The binder covers a largely hydrophobic surface of its target, a DUF493 domain-containing protein from unclassified Flavobacteriaceae. Aromatic side chains from the target's helices lie beside the isoleucines and methionine of its C-terminal tail, with charged residues nearby.

Target sequence: MSLNANNDEFYSRFHEQLKKSQSWPGKYMFKFILKSNHTDINKLKDFFKKFKKKISIRSSSKENYISITITVSLISSQDVILTYKKVSKIKGIIMI

Starting binder, a 120-residue nanobody: EVQLVESGGGLVQAGGSLRLSCAASGFTISDYLTTWYRQAPGKEREWVAAISPPGQTLYADSVKGRFTISRDNSKNTVYLQMNSLKPEDTAVYYCNVRSFFPFLPPAEYWGQGTQVTVSS

Co-folded model of the target and the binder:
């Protein structure tokens, strides 16, 4: 059973709420949960390497996974939605 | 009224399979991060698997390759297919949903749990 990745209505609904939640241009805090492995961390860092950003990493001692926070300076709320769409296709990473 | 109802638990022999369901009412489950947890007697609750609204999945190492989390939006239900079950998989399994986006109001809901018992 394939995952339903076509969620244009989903992203449109949340885009409207994102516009209301803060001003633009602005900083947005992306949060990711992934297994503690070097390859997946590097995939995420490579994805964001051209952004003006600040990275913070925190480990879960009990569940053997890490939380990564990447705060990115972006011109518009549209950039956030496009980033969600692209990163959602990376396996082994959950954006929250 | 918001509800999460787990079902599909039971007694199964080692090596067998079970499919757990987490059915939501009062909200659209595909808008939330859904996580299966489990808790064996005398142990702390353990994270098992999660599925996000766009369909990203993540598994605990102890179940990877044996368990599959999935979602059927038409039935407003998240599933956990459990194959190659072992006695150490014996636990009460809980469905949890929580707000996916940090800019939305926080919300979290738990089901009541369903018992899975794997005999040797």
């Amino acid at each position: 059973m394939s995952l339903n990745a076509n969620n244009d209505e989903f992203y449109s609904r949340f885009h409207e709420q994102l516009k209301k939640s803060q001003s633009w241009p602005g900083k947005y805090m992306f949060k990711f949960i992934l297994k503690s492995n070097h390859t997946d961390i590097n995939k995420l860092k490579d994805f964001f390497k051209k952004f003006k950003k600040k990275i913070s990493i925190r480990s879960s001692s009990k569940e053997n996974y890490i939380s990564i926070t990447i705060t990115v300076s972006l011109i518009s709320s549209q950039d956030v939605i496009l980033t969600y769409k692209k990163v959602s296709k990376i396996k082994g990473i959950i954006m929250i | 009224e918001v509800q999460l109802v787990e079902s599909g638990g039971g007694l199964v022999q080692a090596g067998g399979s079970l499919r757990l369901s987490c059915a939501a009412s009062g909200f659209t489950i595909s808008d939330y991060l859904t996580t299966w947890y489990r808790q064996a007697p005398g142990k702390e609750r353990e994270w098992v698997a999660a599925i996000s609204p766009p369909g990203q999945t993540l598994y605990a190492d102890s179940v990877k390759g044996r368990f599959t989390i999935s979602r059927d939006n038409s039935k407003n239900t998240v599933y956990l297919q459990m194959n190659s079950l072992k006695p150490e998989d014996t636990a009460v399994y809980y469905c949890n949903v929580r707000s996916f986006f940090p800019f939305l109001p926080p919300a979290e809901y738990w089901g009541q749990g369903t018992q899975v018992t794997v005999s040797s």

Residues are numbered sequentially along each chain, not by an antibody scheme. All structures and binding effects here come from computation rather than measurement.

Problem: Can I order L58R without worrying about losing binding?

Solution: No, predicted binding drops sharply. The binder's Leu58, in CDR2, lies against target Ile33, Leu34, Lys35, Gly92 and Ile94, whereas the arginine candidate cannot be placed reliably. A positive charge probably suits neither this greasy patch nor its lysine.

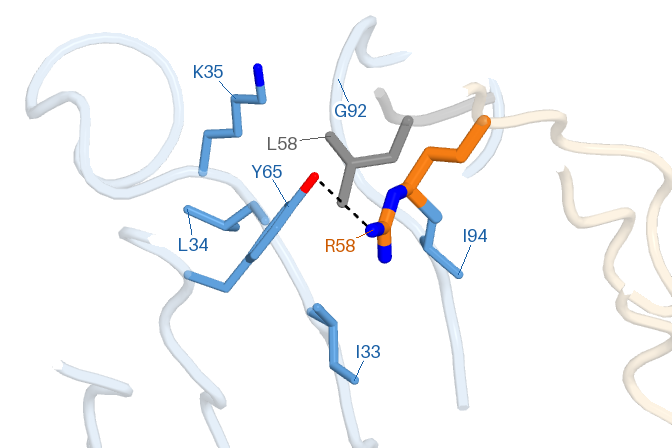
L58R is shown near target Ile33, Leu34, Lys35 and Ile94, with the old side chain gray, the new one orange and target residues blue. The close-ups each come from a single predicted structure, whose polar contacts are dashed; the text counts only contacts that most of the models share.

Problem: Is L104H likely to strengthen binding?

Solution: No, it is predicted to be neutral. Leu104 in CDR3 touches target Phe14 and Gln17, while histidine finds no lasting partner, and binder Phe101 and Phe103 also shed contacts. The leucine's packing therefore seems dispensable.

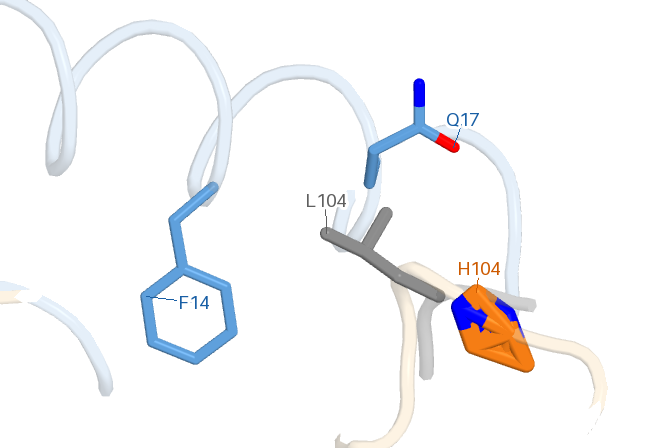
L104H is shown with target Phe14 and Gln17.

Problem: Does L58P improve binding, or is it a liability?

Solution: It is a predicted liability. Leucine's fit against the target patch around Ile33 and Ile94 gives way to an uncertain binding arrangement. Proline is uncharged, but it is shorter and constrains the backbone, so leucine's shape may matter along with its hydrophobicity.

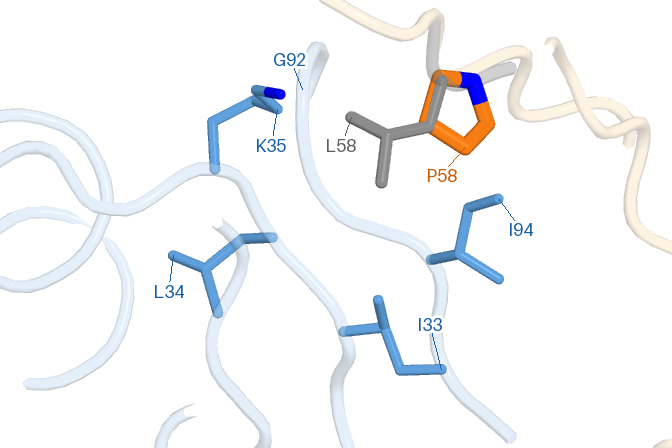
L58P is overlaid on the earlier design's pose beside target Ile33, Leu34, Lys35, Gly92 and Ile94.

Problem: If you tried L33R in the binder, what outcome would you anticipate?

Solution: Essentially no change in predicted binding. Leu33 in CDR1 rests on target Ile94, and arginine rests on target Ile96 instead, perhaps using its hydrocarbon stem. Binder Glu46 also comes near the like-charged target Glu63. The starting sequence remains the best design so far.

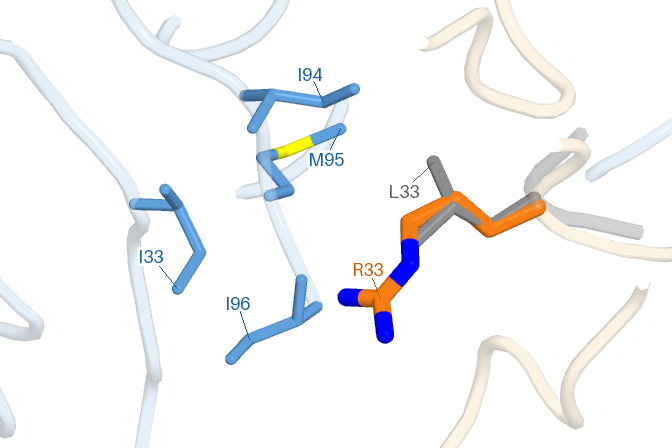
L33R is shown with target Ile33, Ile94, Met95 and Ile96.

Problem: A50S: keep or toss, binding-wise?

Solution: Keep; predicted binding improves. At this CDR2 position, alanine and serine both merely graze target Ile94. Elsewhere, binder Asp31 gains contact with target Phe10. The added hydroxyl may subtly adjust the loops, but the contacts do not settle the cause. A50S is carried forward in the best design so far.

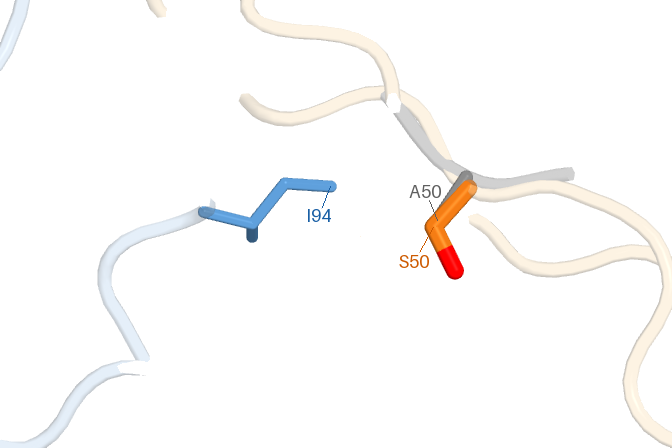
A50S is shown with target Ile94.

Problem: Can I order S50Y without risking binding?

Solution: No, binding is expected to drop. Tyrosine reaches target Ile94 and Ile96, making contact that serine hardly offers. However, binder Leu33 loses target Ile94, binder Trp47 loses target Tyr65, and binder Asp61 approaches the similarly acidic target Glu63. The large ring may win its contacts by displacing its neighbors.

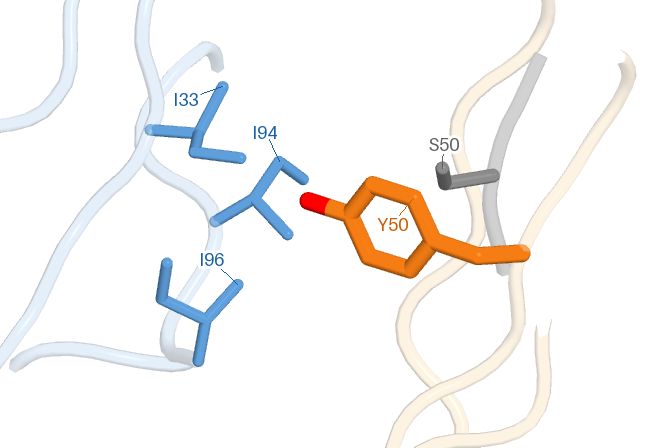
S50Y is shown with target Ile33, Ile94 and Ile96.

Problem: Is P54E likely to strengthen binding?

Solution: No, it is predicted to weaken it greatly. Pro54 in CDR2 sits against target Ser88 and Met95, and with glutamate no dependable complex emerges. Trading a rigid, nonpolar ring for a flexible acid plausibly costs both loop shape and packing.

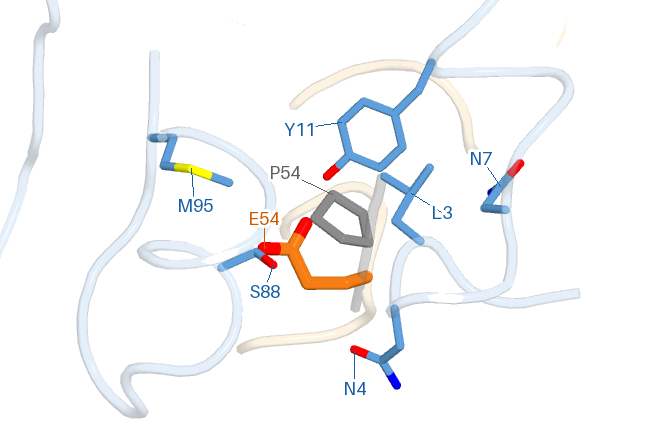
P54E is shown with target residues including Asn7, Tyr11, Ser88 and Met95.

Problem: Does F100G improve binding, or is it a liability?

Solution: It is a liability, as modelled. Phe100 in CDR3 presses against target Phe10 and Met95, while glycine only brushes target Ile96. Removing the ring probably uncovers hydrophobic surface between the target's helix and tail.

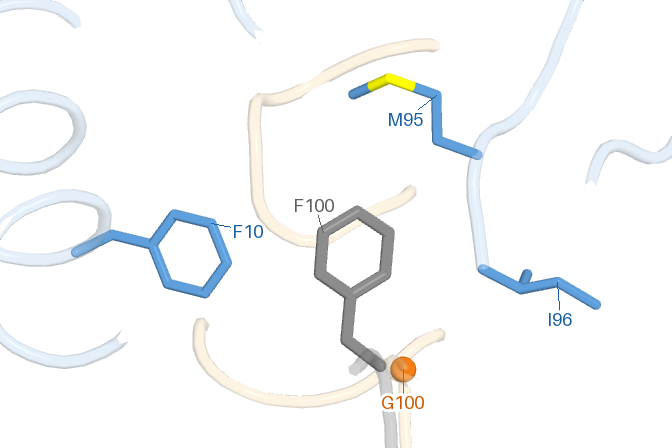
F100G is shown with target Phe10, Met95 and Ile96.

Problem: If you tried D31F, what would you anticipate for binding?

Solution: A predicted decline. Asp31 in CDR1 forms a salt bridge with target Arg13 and touches target Phe10 and Phe14. Phenylalanine lies against target Glu9, Phe10 and Arg13 but cannot form the salt bridge, and its packing apparently does not compensate.

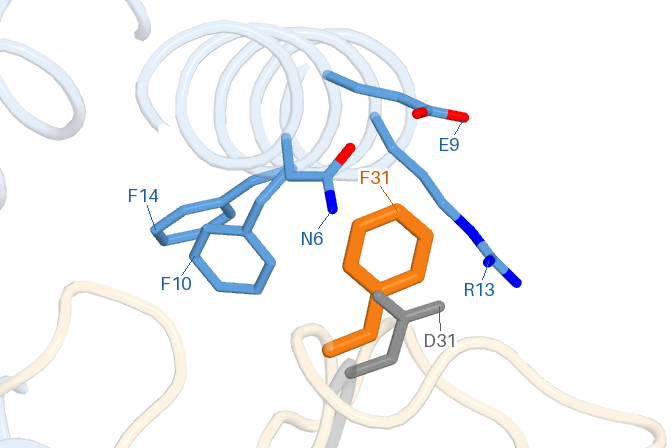
D31F is shown with target Glu9, Phe10, Arg13 and Phe14.

Problem: F100I: keep or toss?

Solution: Toss; computed binding worsens. Isoleucine contacts target Ile96 in place of target Phe10 and Met95. Taken with the glycine candidate, this suggests that the position needs the reach and flat face of a ring, beyond simple hydrophobicity.

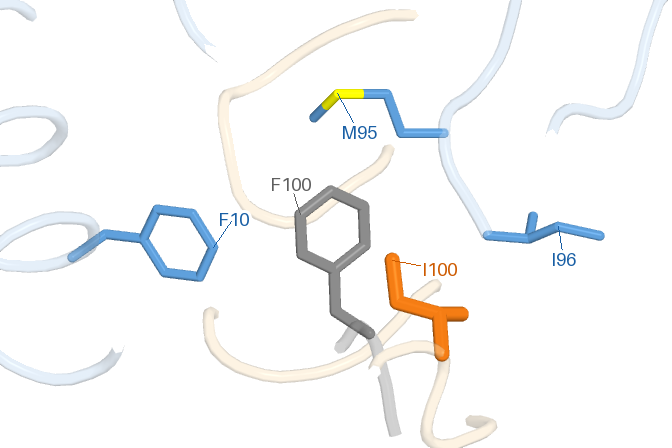
F100I is shown with target Phe10, Met95 and Ile96.

Problem: Can I order F101L without worrying about losing binding?

Solution: No, predicted binding falls. Phe101 in CDR3 meets target Phe10, Tyr11, Phe14 and Tyr84, of which leucine retains only Phe14. Binder Asp31, Leu33 and Pro54 also lose contacts. Leucine may take up room in this aromatic cluster without fitting it well.

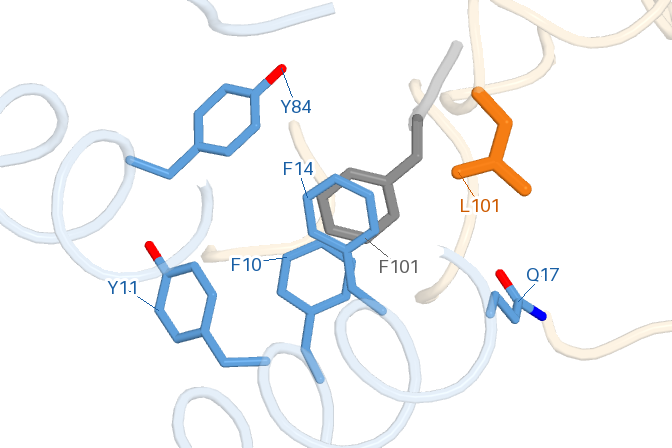
F101L is shown with target Phe10, Tyr11, Phe14 and Tyr84.

Problem: Is L33M likely to strengthen binding?

Solution: No, it is expected to weaken it. Methionine only skims target Ile94 and Ile96, where leucine packs against Ile94, and binder Leu58 loses target Ile33 and Gly92. The branched leucine may support this region better than a flexible chain does.

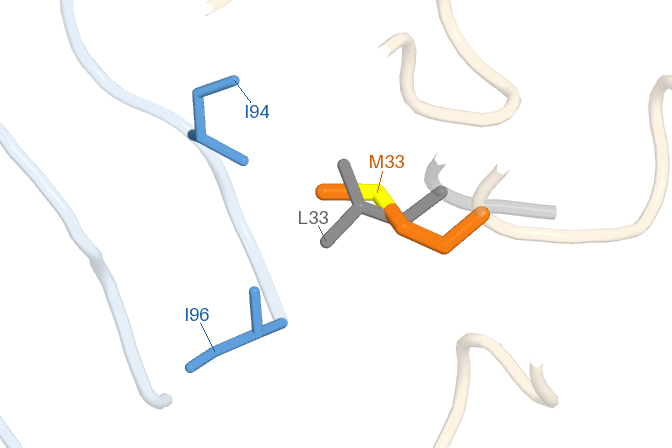
L33M is shown with target Ile94 and Ile96.

Problem: With A50S now in the binder, does L33R improve binding, or is it a liability?

Solution: It is a severe predicted liability. Leucine contacts target Ile94, but the arginine candidate has no trustworthy placement. The same substitution is neutral with binder Ala50, and the contacts do not explain the difference. Tolerance in one background may not transfer to another.

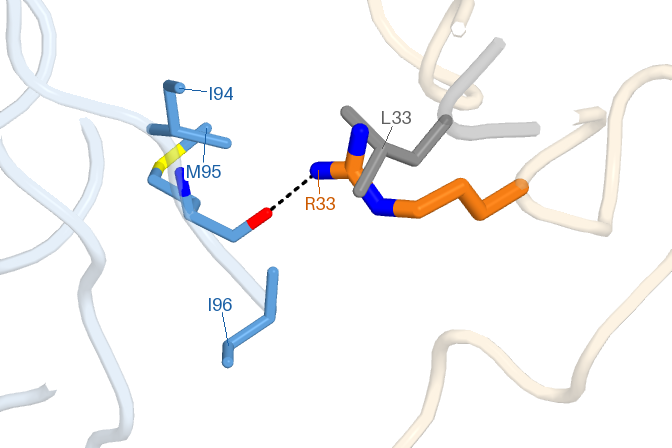
L33R is shown with target Ile94, Met95 and Ile96.

Problem: If you tried Y59F, what outcome would you anticipate?

Solution: Essentially no change in computed binding. Tyr59 in CDR2 makes backbone hydrogen bonds to target Lys35 and Tyr65. Phenylalanine keeps the bond to Lys35, and binder Asp61 gains one to target Asn64. The tyrosine hydroxyl seems to matter little, and the substitution is not carried forward.

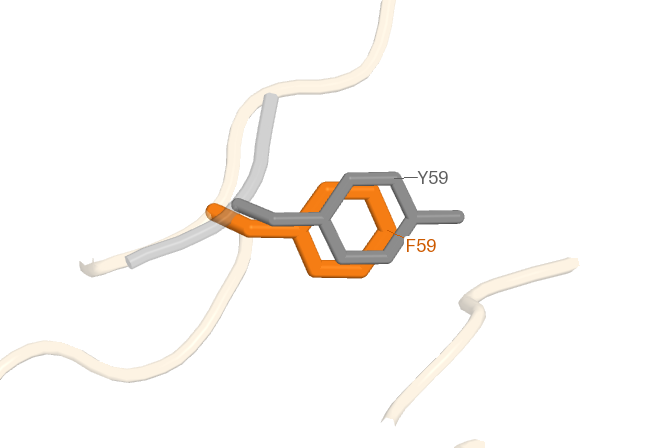
Y59F is shown alone, with no target residue near enough to draw.

Problem: F101W: keep or toss, binding-wise?

Solution: Toss; modelled binding worsens. Tryptophan retains target Phe10, Phe14 and Tyr84 but loses Tyr11. As with leucine here, binder Asp31, Leu33 and Pro54 give up contacts, suggesting that an ill-fitting side chain shifts the other loops.

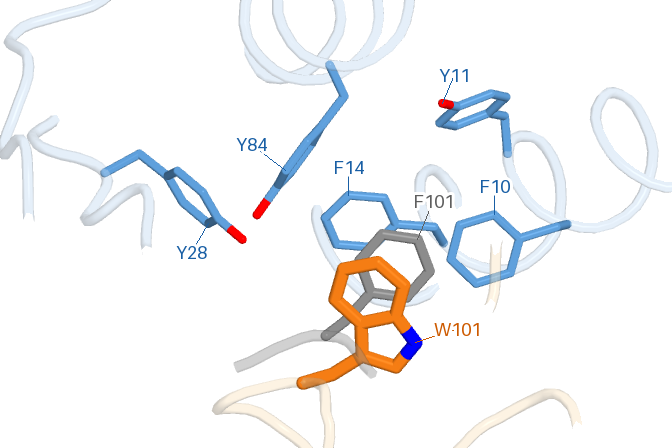
F101W is shown with target Phe10, Tyr11, Phe14, Tyr28 and Tyr84.

Problem: Can I order F101G without risking binding?

Solution: Yes, binding is predicted to improve. Glycine gives up the ring's packing and only grazes target Phe14, Tyr28 and Ile96. However, binder Leu33 gains target Ile96, binder Ser52 gains target Ile94, and binder Pro54 forms a backbone hydrogen bond to target Asn7. The neighboring binder Phe100 now also reaches target Phe14 and Tyr84.

Unlike leucine or tryptophan, glycine may provide the space and flexibility for that neighbor to take over the aromatic cluster. F101G joins A50S in the best design so far.

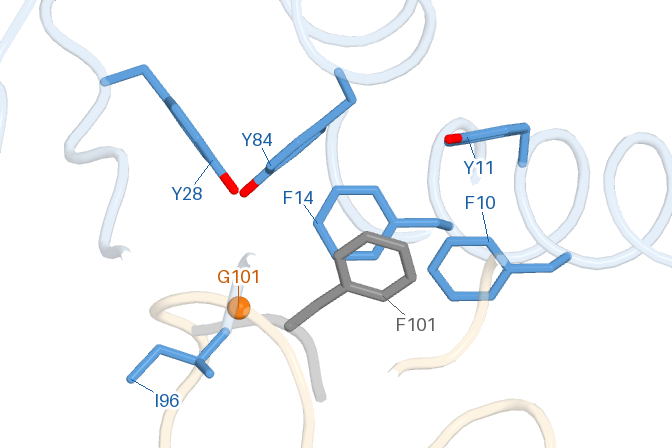
F101G is shown with target Phe10, Tyr11, Phe14, Tyr28, Tyr84 and Ile96.

Problem: Is F100N likely to strengthen binding?

Solution: No, predicted binding is far weaker. Binder Phe100 now spans target Phe10, Phe14, Tyr84, Met95 and Ile96, and the asparagine candidate finds no convincing fit. A small polar amide is probably a poor match for this hydrophobic site, especially with the adjacent binder ring gone.

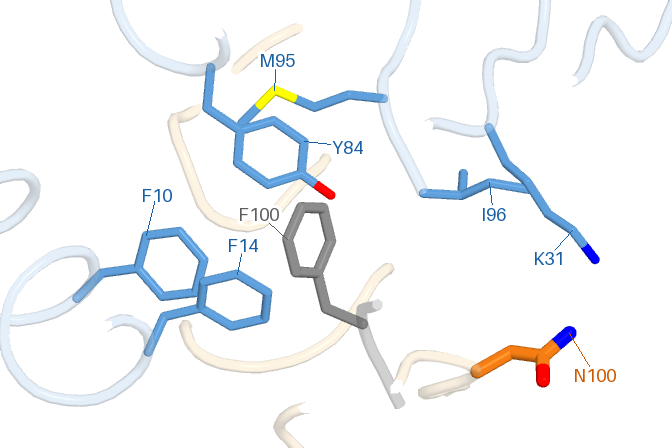
F100N is overlaid on the earlier design's pose beside target Phe10, Phe14, Tyr84, Met95 and Ile96.

The best design overall combines A50S and F101G. It is predicted to bind far better than the starting design, with moderate confidence in its modelled interface.

Final sequence: EVQLVESGGGLVQAGGSLRLSCAASGFTISDYLTTWYRQAPGKEREWVASISPPGQTLYADSVKGRFTISRDNSKNTVYLQMNSLKPEDTAVYYCNVRSFGPFLPPAEYWGQGTQVTVSS

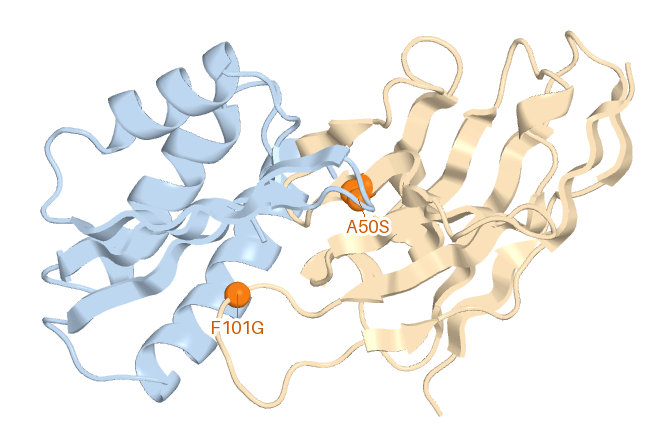
The final complex is shown with the target pale blue, the binder pale orange and the A50S and F101G sites as orange spheres.

Against this target, the predictions favor a binder with phenylalanine at position 100, bridging the target's aromatic cluster and tail, and leucine at 58, covering the patch around target Ile33. They also favor binder Pro54 beside target Met95, binder Leu33 against target Ile94 and Ile96, and binder Asp31 paired with target Arg13. Binder Gln56 and Phe103 make broad contacts too, though no candidate tests them.

Small residues are preferred at binder positions 50 and 101, serine and glycine respectively, while Y59F and L104H appear tolerated. The predictions argue against introducing charge at binder positions 33, 54 or 58, removing the ring at 100 or the acid at 31, and adding bulk at 50 or 101. A side chain's own contacts appear to count for less than how well the whole interface fits around it.